The target is a T9SS type A sorting domain-containing protein from Ignavibacteriota.

Target sequence: MSVSLTDSTDVTTLVTTPYSNLDGISLDRNDHVYCSSYSGNLVFRYDINFASSPAVVVNTGLSAPADIYVNRGTDTLAVPNAGNNTVSFIPLTVPTTIQQTNNIADGYSLKQNYPNPFNPSTNISFEIKKKGLVTLKVYDILGNEVASLVNEELNSGSYNITFDASNFTSGVYFYELRSGSFKDTKKMLLVK

Starting minibinder sequence: EKYLLFRYKDGKATAVPVDEKLSPEEMLAKAEKNPGKPLKKAPYVYDPEKKTLLVVVAEYDEDGNQIGPAKIIRANLKGLSDDFLFRYKLN

Here is the predicted structure of the unmutated complex.
């Protein structure tokens, strides 16, 4: 068969994005979808199921980003900047599996990571009282977001996630849990 | 009404805007006469192992500025040849 014609193939609109002028799209090793916004000077990501709002991957240091590429072997995002003829290389922290450890939680909480200090992996535990969108983000000492470990709806319960900081430099990092009106932030120390 | 006619052949995706509802036969004939226009306003990624194509689509004005929101579409192409054609209705 030389040419296949499909008008009944599963062609699905996955999402309408909140960003404009998208010049690039690429996939990480888990098939999460990354897009660049030329006019917005950012790269954002959807999970493969597109169930959650997109996470911003990088929004600083870009100048009219064009095509992008995720190197699946190194988990590194390459962003060509058409505005100044440079290429930014951004290491990606690909989150490990979120594990629900209890189906019932009476409140919200964010626990201190263990181990702390850590090298290169640590566990972060939290509780969610009411079903809703949950974010757990990691920031450096300058306040830059350097990882997004959770960005999805979660049911009430207790949860644990492993943060793998193999691609991060030693130092102090902050992790922030948000769900509804609940917000808490804690500090962790990476010692390689 | 406006449509995009996508063709994937030889590792490259192309798209042709179509102003009217062409029959499947007319679309195939059009694609075969003019198969090689590259996508300029619709970035894409194709996984040949999973036979999954993701495309960013949006409407653009005459100056190339985006009108309205961009969408990400998925075409599941499992069971099709490496030379395939499909139609997507813009708004």
């Amino acid at each position: 068969m030389s040419v296949s014609l499909t008008d009944s193939t599963d062609v699905t609109t996955l999402v309408t994005t909140p960003y404009s002028n998208l010049d690039g799209i690429s996939l990480d090793r888990n098939d999460h979808v990354y897009c660049s916004s030329y006019s917005g000077n950012l790269v954002f990501r959807y999970d493969i199921n597109f169930a959650s709002s997109p996470a911003v991957v990088v929004n600083t240091g870009l100048s009219a980003p064009a095509d992008i590429y995720v190197n699946r072997g190194t988990d590194t995002l390459a962003v060509p900047n058409a505005g100044n003829n440079t290429v930014s290389f951004i290491p990606l922290t690909v989150p490990t599996t979120i594990q629900q450890t209890n189906n019932i939680a009476d409140g919200y909480s964010l626990k201190q990571n263990y181990p702390n200090p850590f090298n290169p992996s640590t566990n972060i535990s939290f509780e969610i009282k009411k079903k809703g969108l949950v974010t757990l983000k990691v920031y450096d000492i300058l306040g830059n977001e350097v990882a997004s470990l959770v960005n999805e709806e979660l049911n009430s319960g207790s949860y644990n996630i492993t943060f793998d900081a193999s691609n991060f430099t030693s130092g102090v990092y902050f992790y922030e849990l948000r769900s509804g009106s609940f917000k808490d932030t804690k500090k962790m120390l990476l010692v390689k | 009404e406006k449509y995009l006619l996508f063709r994937y052949k030889d590792g490259k995706a192309t798209a042709v805007p179509v102003d009217e509802k062409l029959s499947p036969e007319e679309m195939l004939a059009k694609a075969e006469k003019n198969p090689g226009k590259p996508l300029k306003k619709a970035p894409y990624v194709y996984d040949p192992e999973k036979k999954t194509l993701l495309v960013v689509v949006a409407e653009y004005d005459e100056d190339g500025n985006q009108i309205g929101p961009a969408k990400i579409i998925r075409a599941n192409l499992k069971g099709l040849s490496d030379d395939f054609l499909f139609r997507y209705k813009l708004n």

All structures and effects on binding are computed predictions, plausible but not measured.

## Mutant 1: Ala75Val

Ala75Val has a positive predicted effect and becomes the reference, the design from which subsequent mutants are made. In binder strand 5, alanine only grazes target Asp10 and Val11, whereas valine rests against Val11, probably filling that nonpolar site better. Binder Val45 and Asn76 also gain contact with target Ser26 and Asp10, respectively, while binder Leu80 leaves target Ser4 and Thr6.

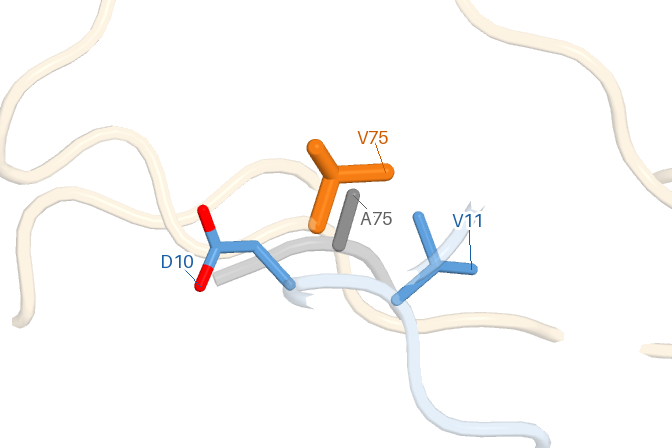
Ala75Val, with the old side chain in gray, the new one in orange, and target Asp10 and Val11 in blue. Throughout, dashed lines are the polar contacts of just the one model drawn; only those that persist from model to model count as bonds in the text.

## Mutant 2: Pro24Asp

The predicted effect of Pro24Asp is neutral, so the reference stands. Proline in binder helix 1 lies at the fringe of target Leu5. Aspartate makes fuller contact and binder Leu28 joins it there, without evident benefit.

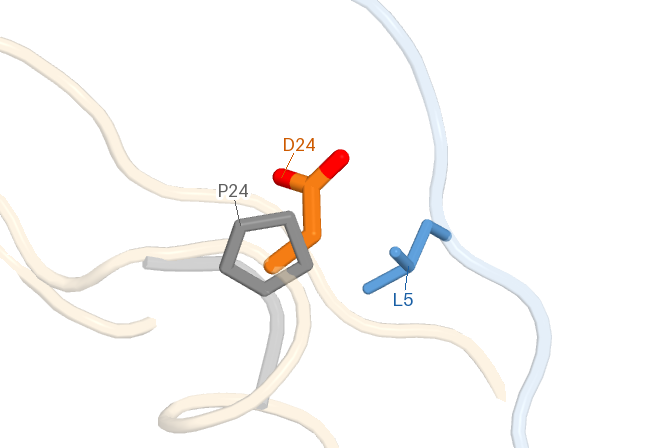
Pro24Asp beside target Leu5.

## Mutant 3: Asp47Asn

Asp47Asn makes little predicted difference and is not kept. This strand 3 position retains contact with target Leu27, and a hydrogen bond to target Asp31 replaces the close approach of two negative charges. The exchange looks favorable, so the original repulsion may cost little.

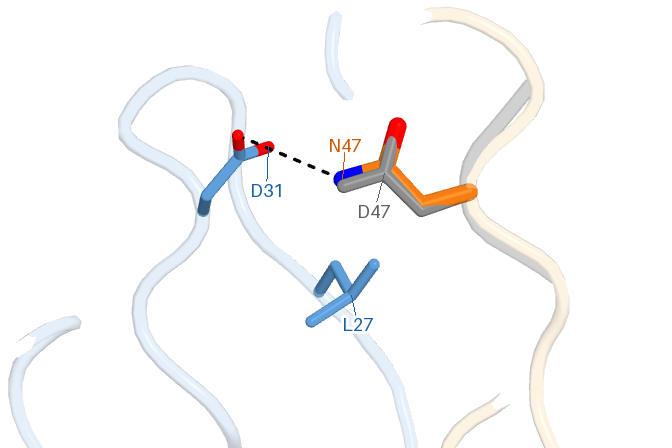
Asp47Asn with target Leu27 and Asp31.

## Mutant 4: Leu54Lys

For Leu54Lys the predicted effect is neutral, and leucine stays. From binder strand 4, leucine meets target Leu27 and Val33, while lysine meets Leu14, Val33 and Phe50. The long hydrocarbon stem of lysine plausibly stands in for leucine on this hydrophobic surface.

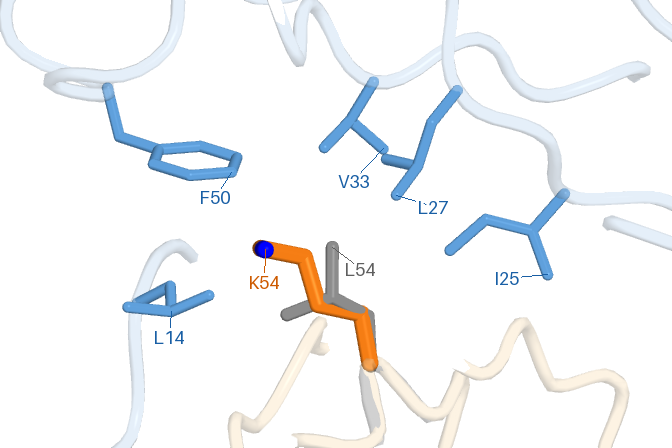
Leu54Lys among target Leu14, Ile25, Leu27, Val33 and Phe50.

## Mutant 5: Ala70Lys

Ala70Lys has a strongly negative predicted effect and is discarded. This loop residue keeps its backbone hydrogen bonds to target Thr17 and its contact with Leu22. However, the binder shifts, making new contacts with target Leu5, Thr6 and Thr13, while binder Gln66 loses target Ser20 and its hydrogen bond to the Asn21 backbone. A long side chain may not fit here without displacing Gln66.

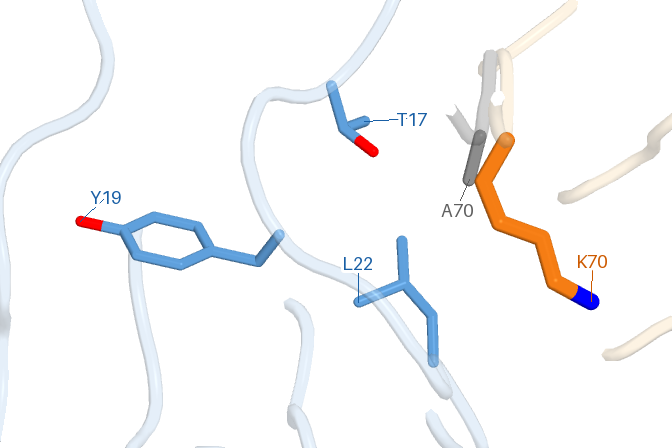
Ala70Lys near target Thr17, Tyr19 and Leu22.

## Mutant 6: Lys71Tyr

The predicted effect of Lys71Tyr is negative, and lysine is retained. In strand 5, lysine lies against target Thr13 and Thr16, but tyrosine only brushes these and Val15. A rigid ring may follow this surface less well than a flexible chain.

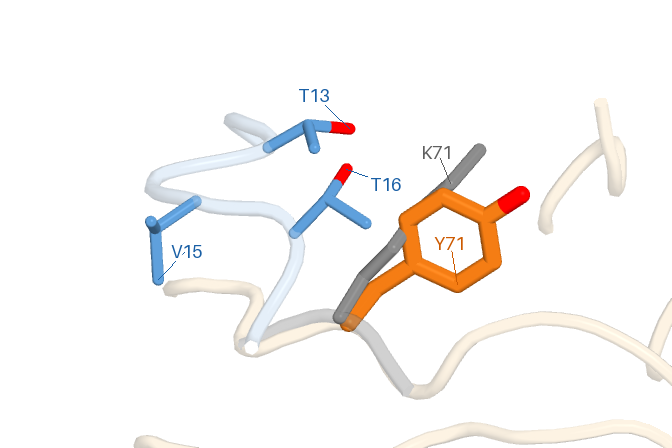
Lys71Tyr with target Thr13, Val15 and Thr16.

## Mutant 7: Leu85Ile

Leu85Ile is predicted to be neutral and is not adopted. In the reference, this strand 6 leucine contacts target Val3. Isoleucine adds target Leu5 and backbone hydrogen bonds with Ser4 and Thr6, yet the closer pairing brings no clear advantage.

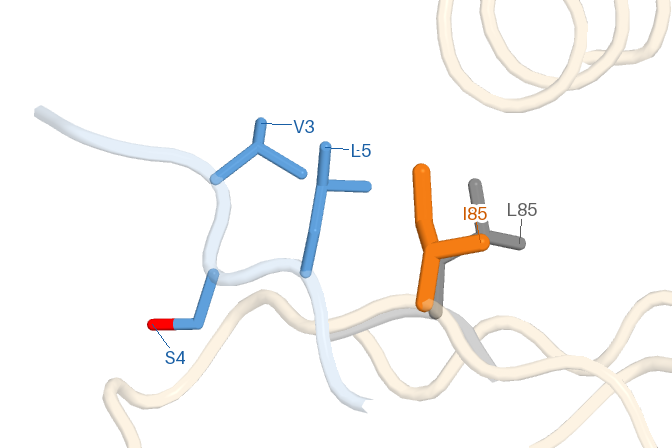
Leu85Ile by target Val3, Ser4 and Leu5, with the old binder overlaid on the new pose.

## Mutant 8: Tyr88Lys

With Tyr88Lys the predicted effect is negative, leaving the reference unchanged. Both side chains reach target Val11 from strand 6, but lysine lacks tyrosine's hydrogen bond to target Thr13, and binder Phe86 also parts from Val11. These losses appear to outweigh a new hydrogen bond from binder Arg74 to target Thr12.

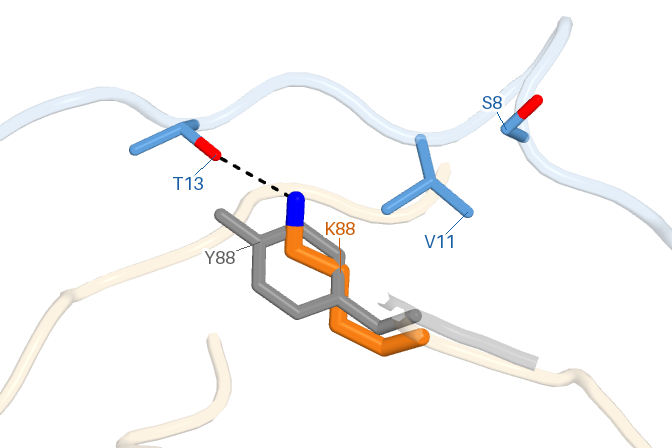
Tyr88Lys near target Ser8, Val11 and Thr13.

## Mutant 9: Arg74Tyr

Arg74Tyr produces a large negative predicted effect and is dropped. Tyrosine preserves arginine's strand 5 backbone bond with target Thr12 and contact with Leu14, and additionally leans on Thr12. The binder moves, however, gaining contacts near the target's N terminus, while binder Val45 and Phe86 lose target Ser26 and Val11, respectively. The local contacts do not explain the penalty, though arginine's charge or flexibility may help hold the pose.

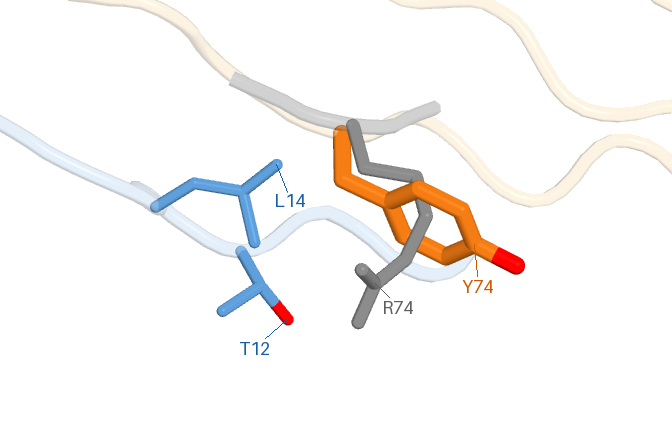
Arg74Tyr beside target Thr12 and Leu14.

## Mutant 10: Arg7Asn

The predicted effect of Arg7Asn is negative, so arginine remains. Neither residue, in strand 1, touches the target consistently. Nevertheless the binder repositions: its Lys50 loses a salt bridge with target Asp31, and its Phe86 and Tyr88 leave target Val11, although contacts form with target Leu5 and Phe50. The effect is presumably indirect, perhaps through the binder's own fold.

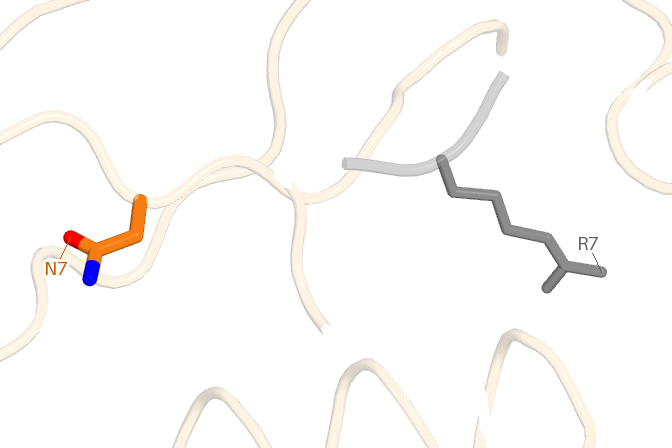
Arg7Asn, with the old binder overlaid on the new pose and no target residue near enough to draw.

## Mutant 11: Tyr44Leu

Tyr44Leu has essentially no predicted effect and is not carried forward. Both residues make only marginal contact with target Ile25 from strand 3, and the rest of the interface is unchanged.

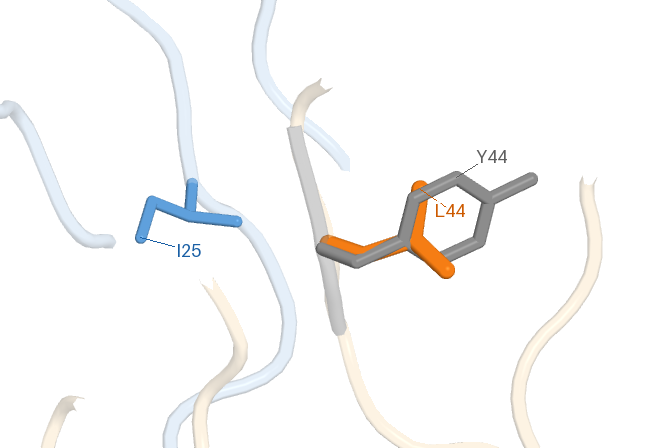
Tyr44Leu near target Ile25.

## Mutant 12: Ala70Met

Ala70Met gives a negative predicted effect and is set aside. Methionine keeps alanine's interactions with target Thr17 and Leu22 and extends to Ser20 and Asn21. The pose shifts, binder Gln66 loses those same two residues, and binder Phe86 leaves target Val11. Methionine seems to take the glutamine's place without replacing its hydrogen bond.

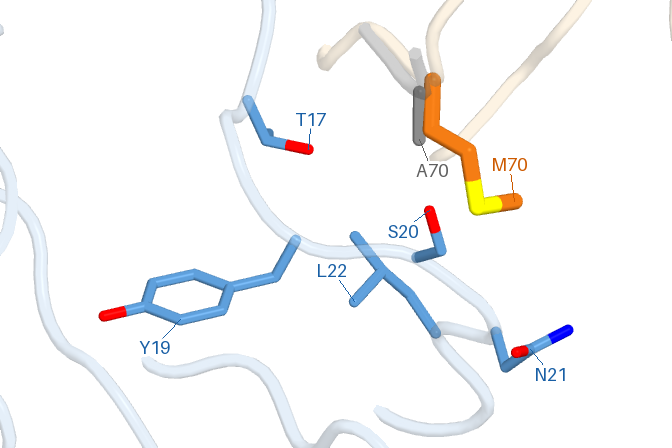
Ala70Met with target Thr17, Tyr19, Ser20, Asn21 and Leu22.

## Mutant 13: Leu85His

For Leu85His the predicted effect is negligible, and the reference keeps leucine. Where leucine touches target Val3, histidine contacts Ser2 and Ser4, hydrogen-bonds to Ser2 and the Val3 backbone, and pairs its own backbone with Val3 and Leu5. The target's N-terminal segment may be adaptable enough to accept several arrangements about equally.

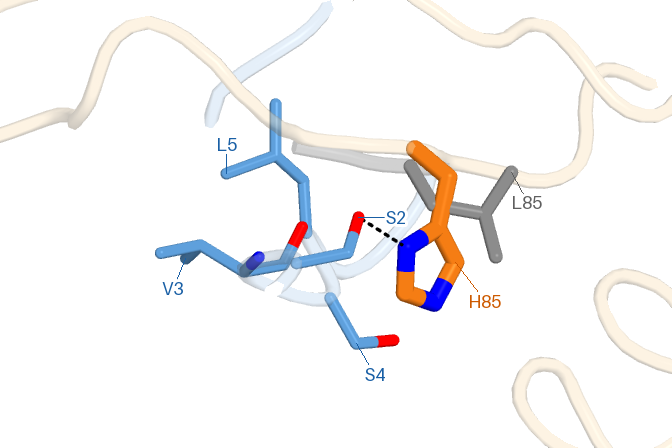
Leu85His along target Ser2, Val3, Ser4 and Leu5.

## Mutant 14: Tyr44Ser

Tyr44Ser has a strongly positive predicted effect and joins Ala75Val in the reference. Serine, like tyrosine, hardly reaches target Ile25. Binder Arg87 gains target Leu5, while binder Pro43, Lys71 and Tyr88 lose contact with target Gly24, Thr13 and Val11, respectively. These differences do not account for so large a gain. Since leucine is neutral here, removing the ring seems insufficient, and a small polar residue may let the binder settle more favorably.

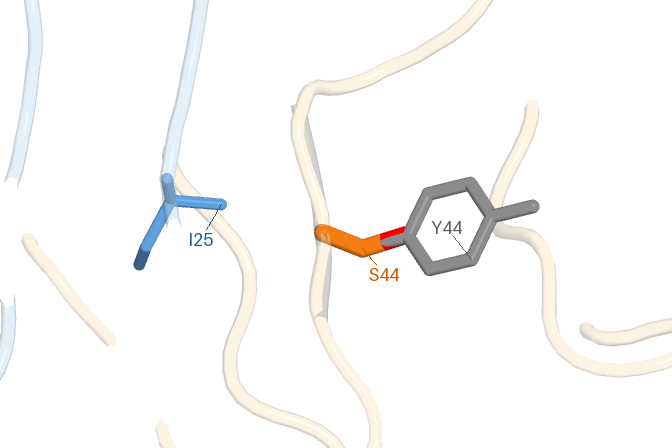
Tyr44Ser near target Ile25.

## Mutant 15: Phe84His

Against the new reference, the predicted effect of Phe84His is neutral, and it is not kept. Either ring sits against target Thr6 from strand 6, suggesting that this site tolerates added polarity. Binder Val75 regains contact with target Val11, to no apparent advantage.

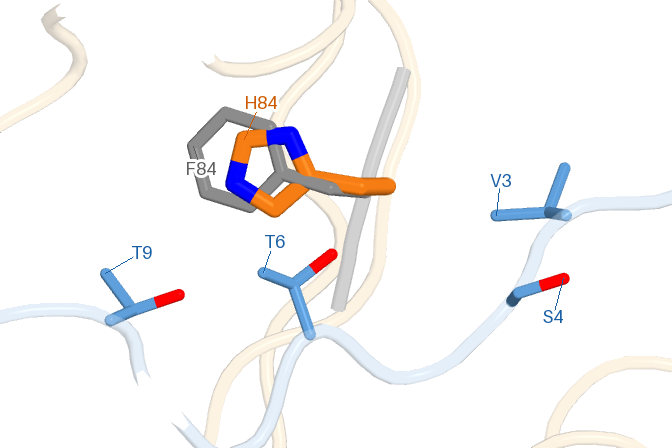
Phe84His with target Val3, Ser4, Thr6 and Thr9.

## Mutant 16: Glu25Ser

Glu25Ser leaves the prediction about the same, so glutamate stays. In helix 1, glutamate skims target Val3, Ser4 and Leu5, whereas serine hydrogen-bonds to the Val3 backbone. Binder Ile73 gains target Thr13 and binder Pro24 loses target Leu5, so gains and losses may cancel.

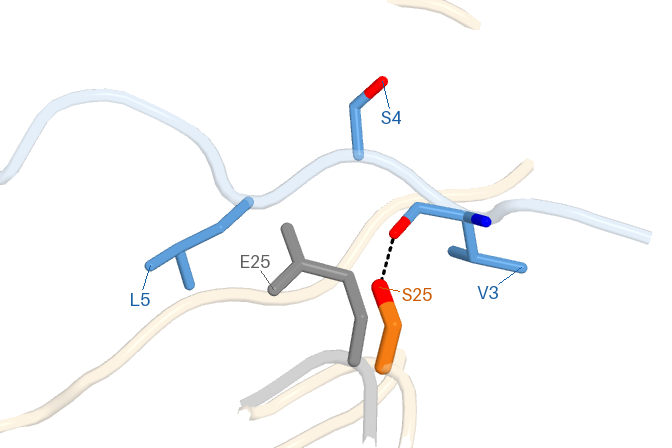
Glu25Ser beside target Val3, Ser4 and Leu5.

## Mutant 17: Arg74Asp

The predicted effect of Arg74Asp is strongly negative, and the change is rejected. Arginine pairs through its backbone with target Thr12 and lies against Leu14, but the mutant cannot be placed reliably, so its contacts are unknown. As with tyrosine, losing a long, flexible, positive side chain may be the cause, possibly compounded by repulsion from target Asp31.

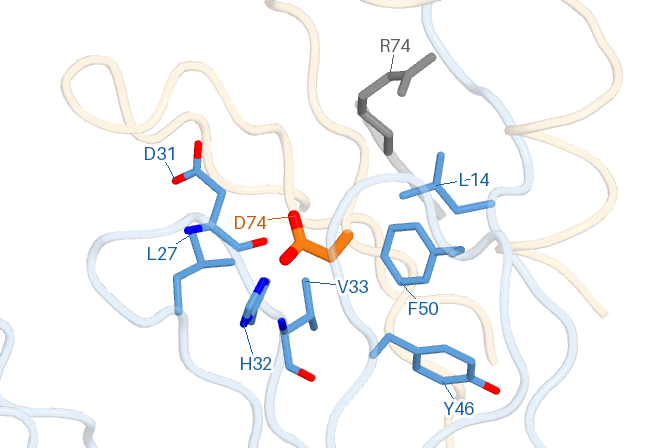
Arg74Asp overlaid on the earlier design's pose, with target residues including Leu14, Leu27, Asp31 and Phe50.

## Mutant 18: Ala70Leu

Ala70Leu has a negative predicted effect, and alanine is retained. Leucine maintains the interactions with target Thr17 and Leu22 and adds Ser20, but binder Gln66 again loses target Ser20 and Asn21. Lysine, methionine and leucine all share this loss, which points to crowding.

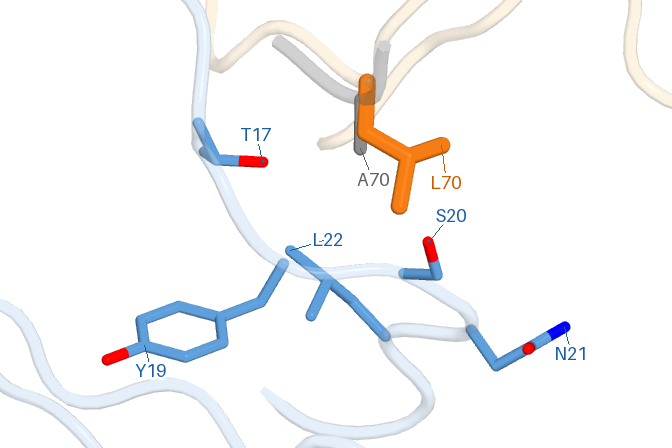
Ala70Leu with target Thr17, Tyr19, Ser20, Asn21 and Leu22.

## Final design and target preferences

The best design is Tyr44Ser/Ala75Val, with a strongly positive predicted effect relative to the start and a confidently modelled interface.

Final sequence: EKYLLFRYKDGKATAVPVDEKLSPEEMLAKAEKNPGKPLKKAPSVYDPEKKTLLVVVAEYDEDGNQIGPAKIIRVNLKGLSDDFLFRYKLN

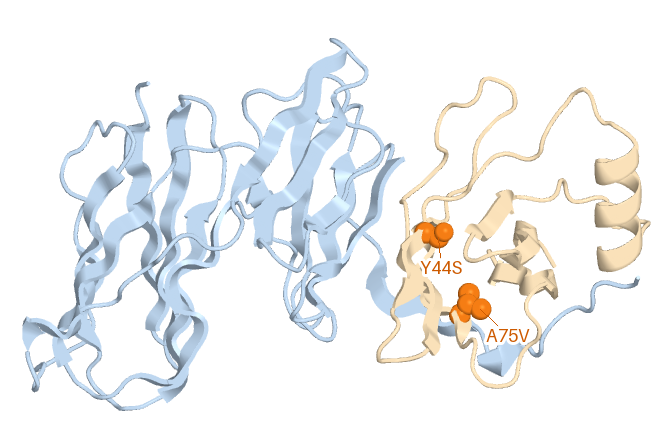
The final complex, with the target pale blue, the binder pale orange, and the Tyr44Ser/Ala75Val side chains as orange spheres.

The predictions favor a binder that pairs its backbone, at positions 70, 72, 74 and 76, with the target stretch from Asp10 to Thr17. Alongside, nonpolar binder Val45, Leu54, Val56 and Ile72 cover target Leu22, Ile25, Leu27, Val33 and Tyr46, and binder Lys50 bridges to target Asp31. Of these side chains only Leu54 is varied, and it tolerates lysine.

Within the binder, the predictions favor a small serine at 44, valine over alanine at 75, and alanine at 70, apparently leaving room for Gln66. They also favor keeping the long, basic Lys71 and Arg74, the hydrogen-bonding Tyr88, and Arg7 outside the interface. They disfavor bulk at 70, tyrosine at 71 or 74, aspartate at 74, lysine at 88 and asparagine at 7. Extra contacts from binder positions 24, 25 or 85 to the target's N-terminal segment bring no clear predicted gain.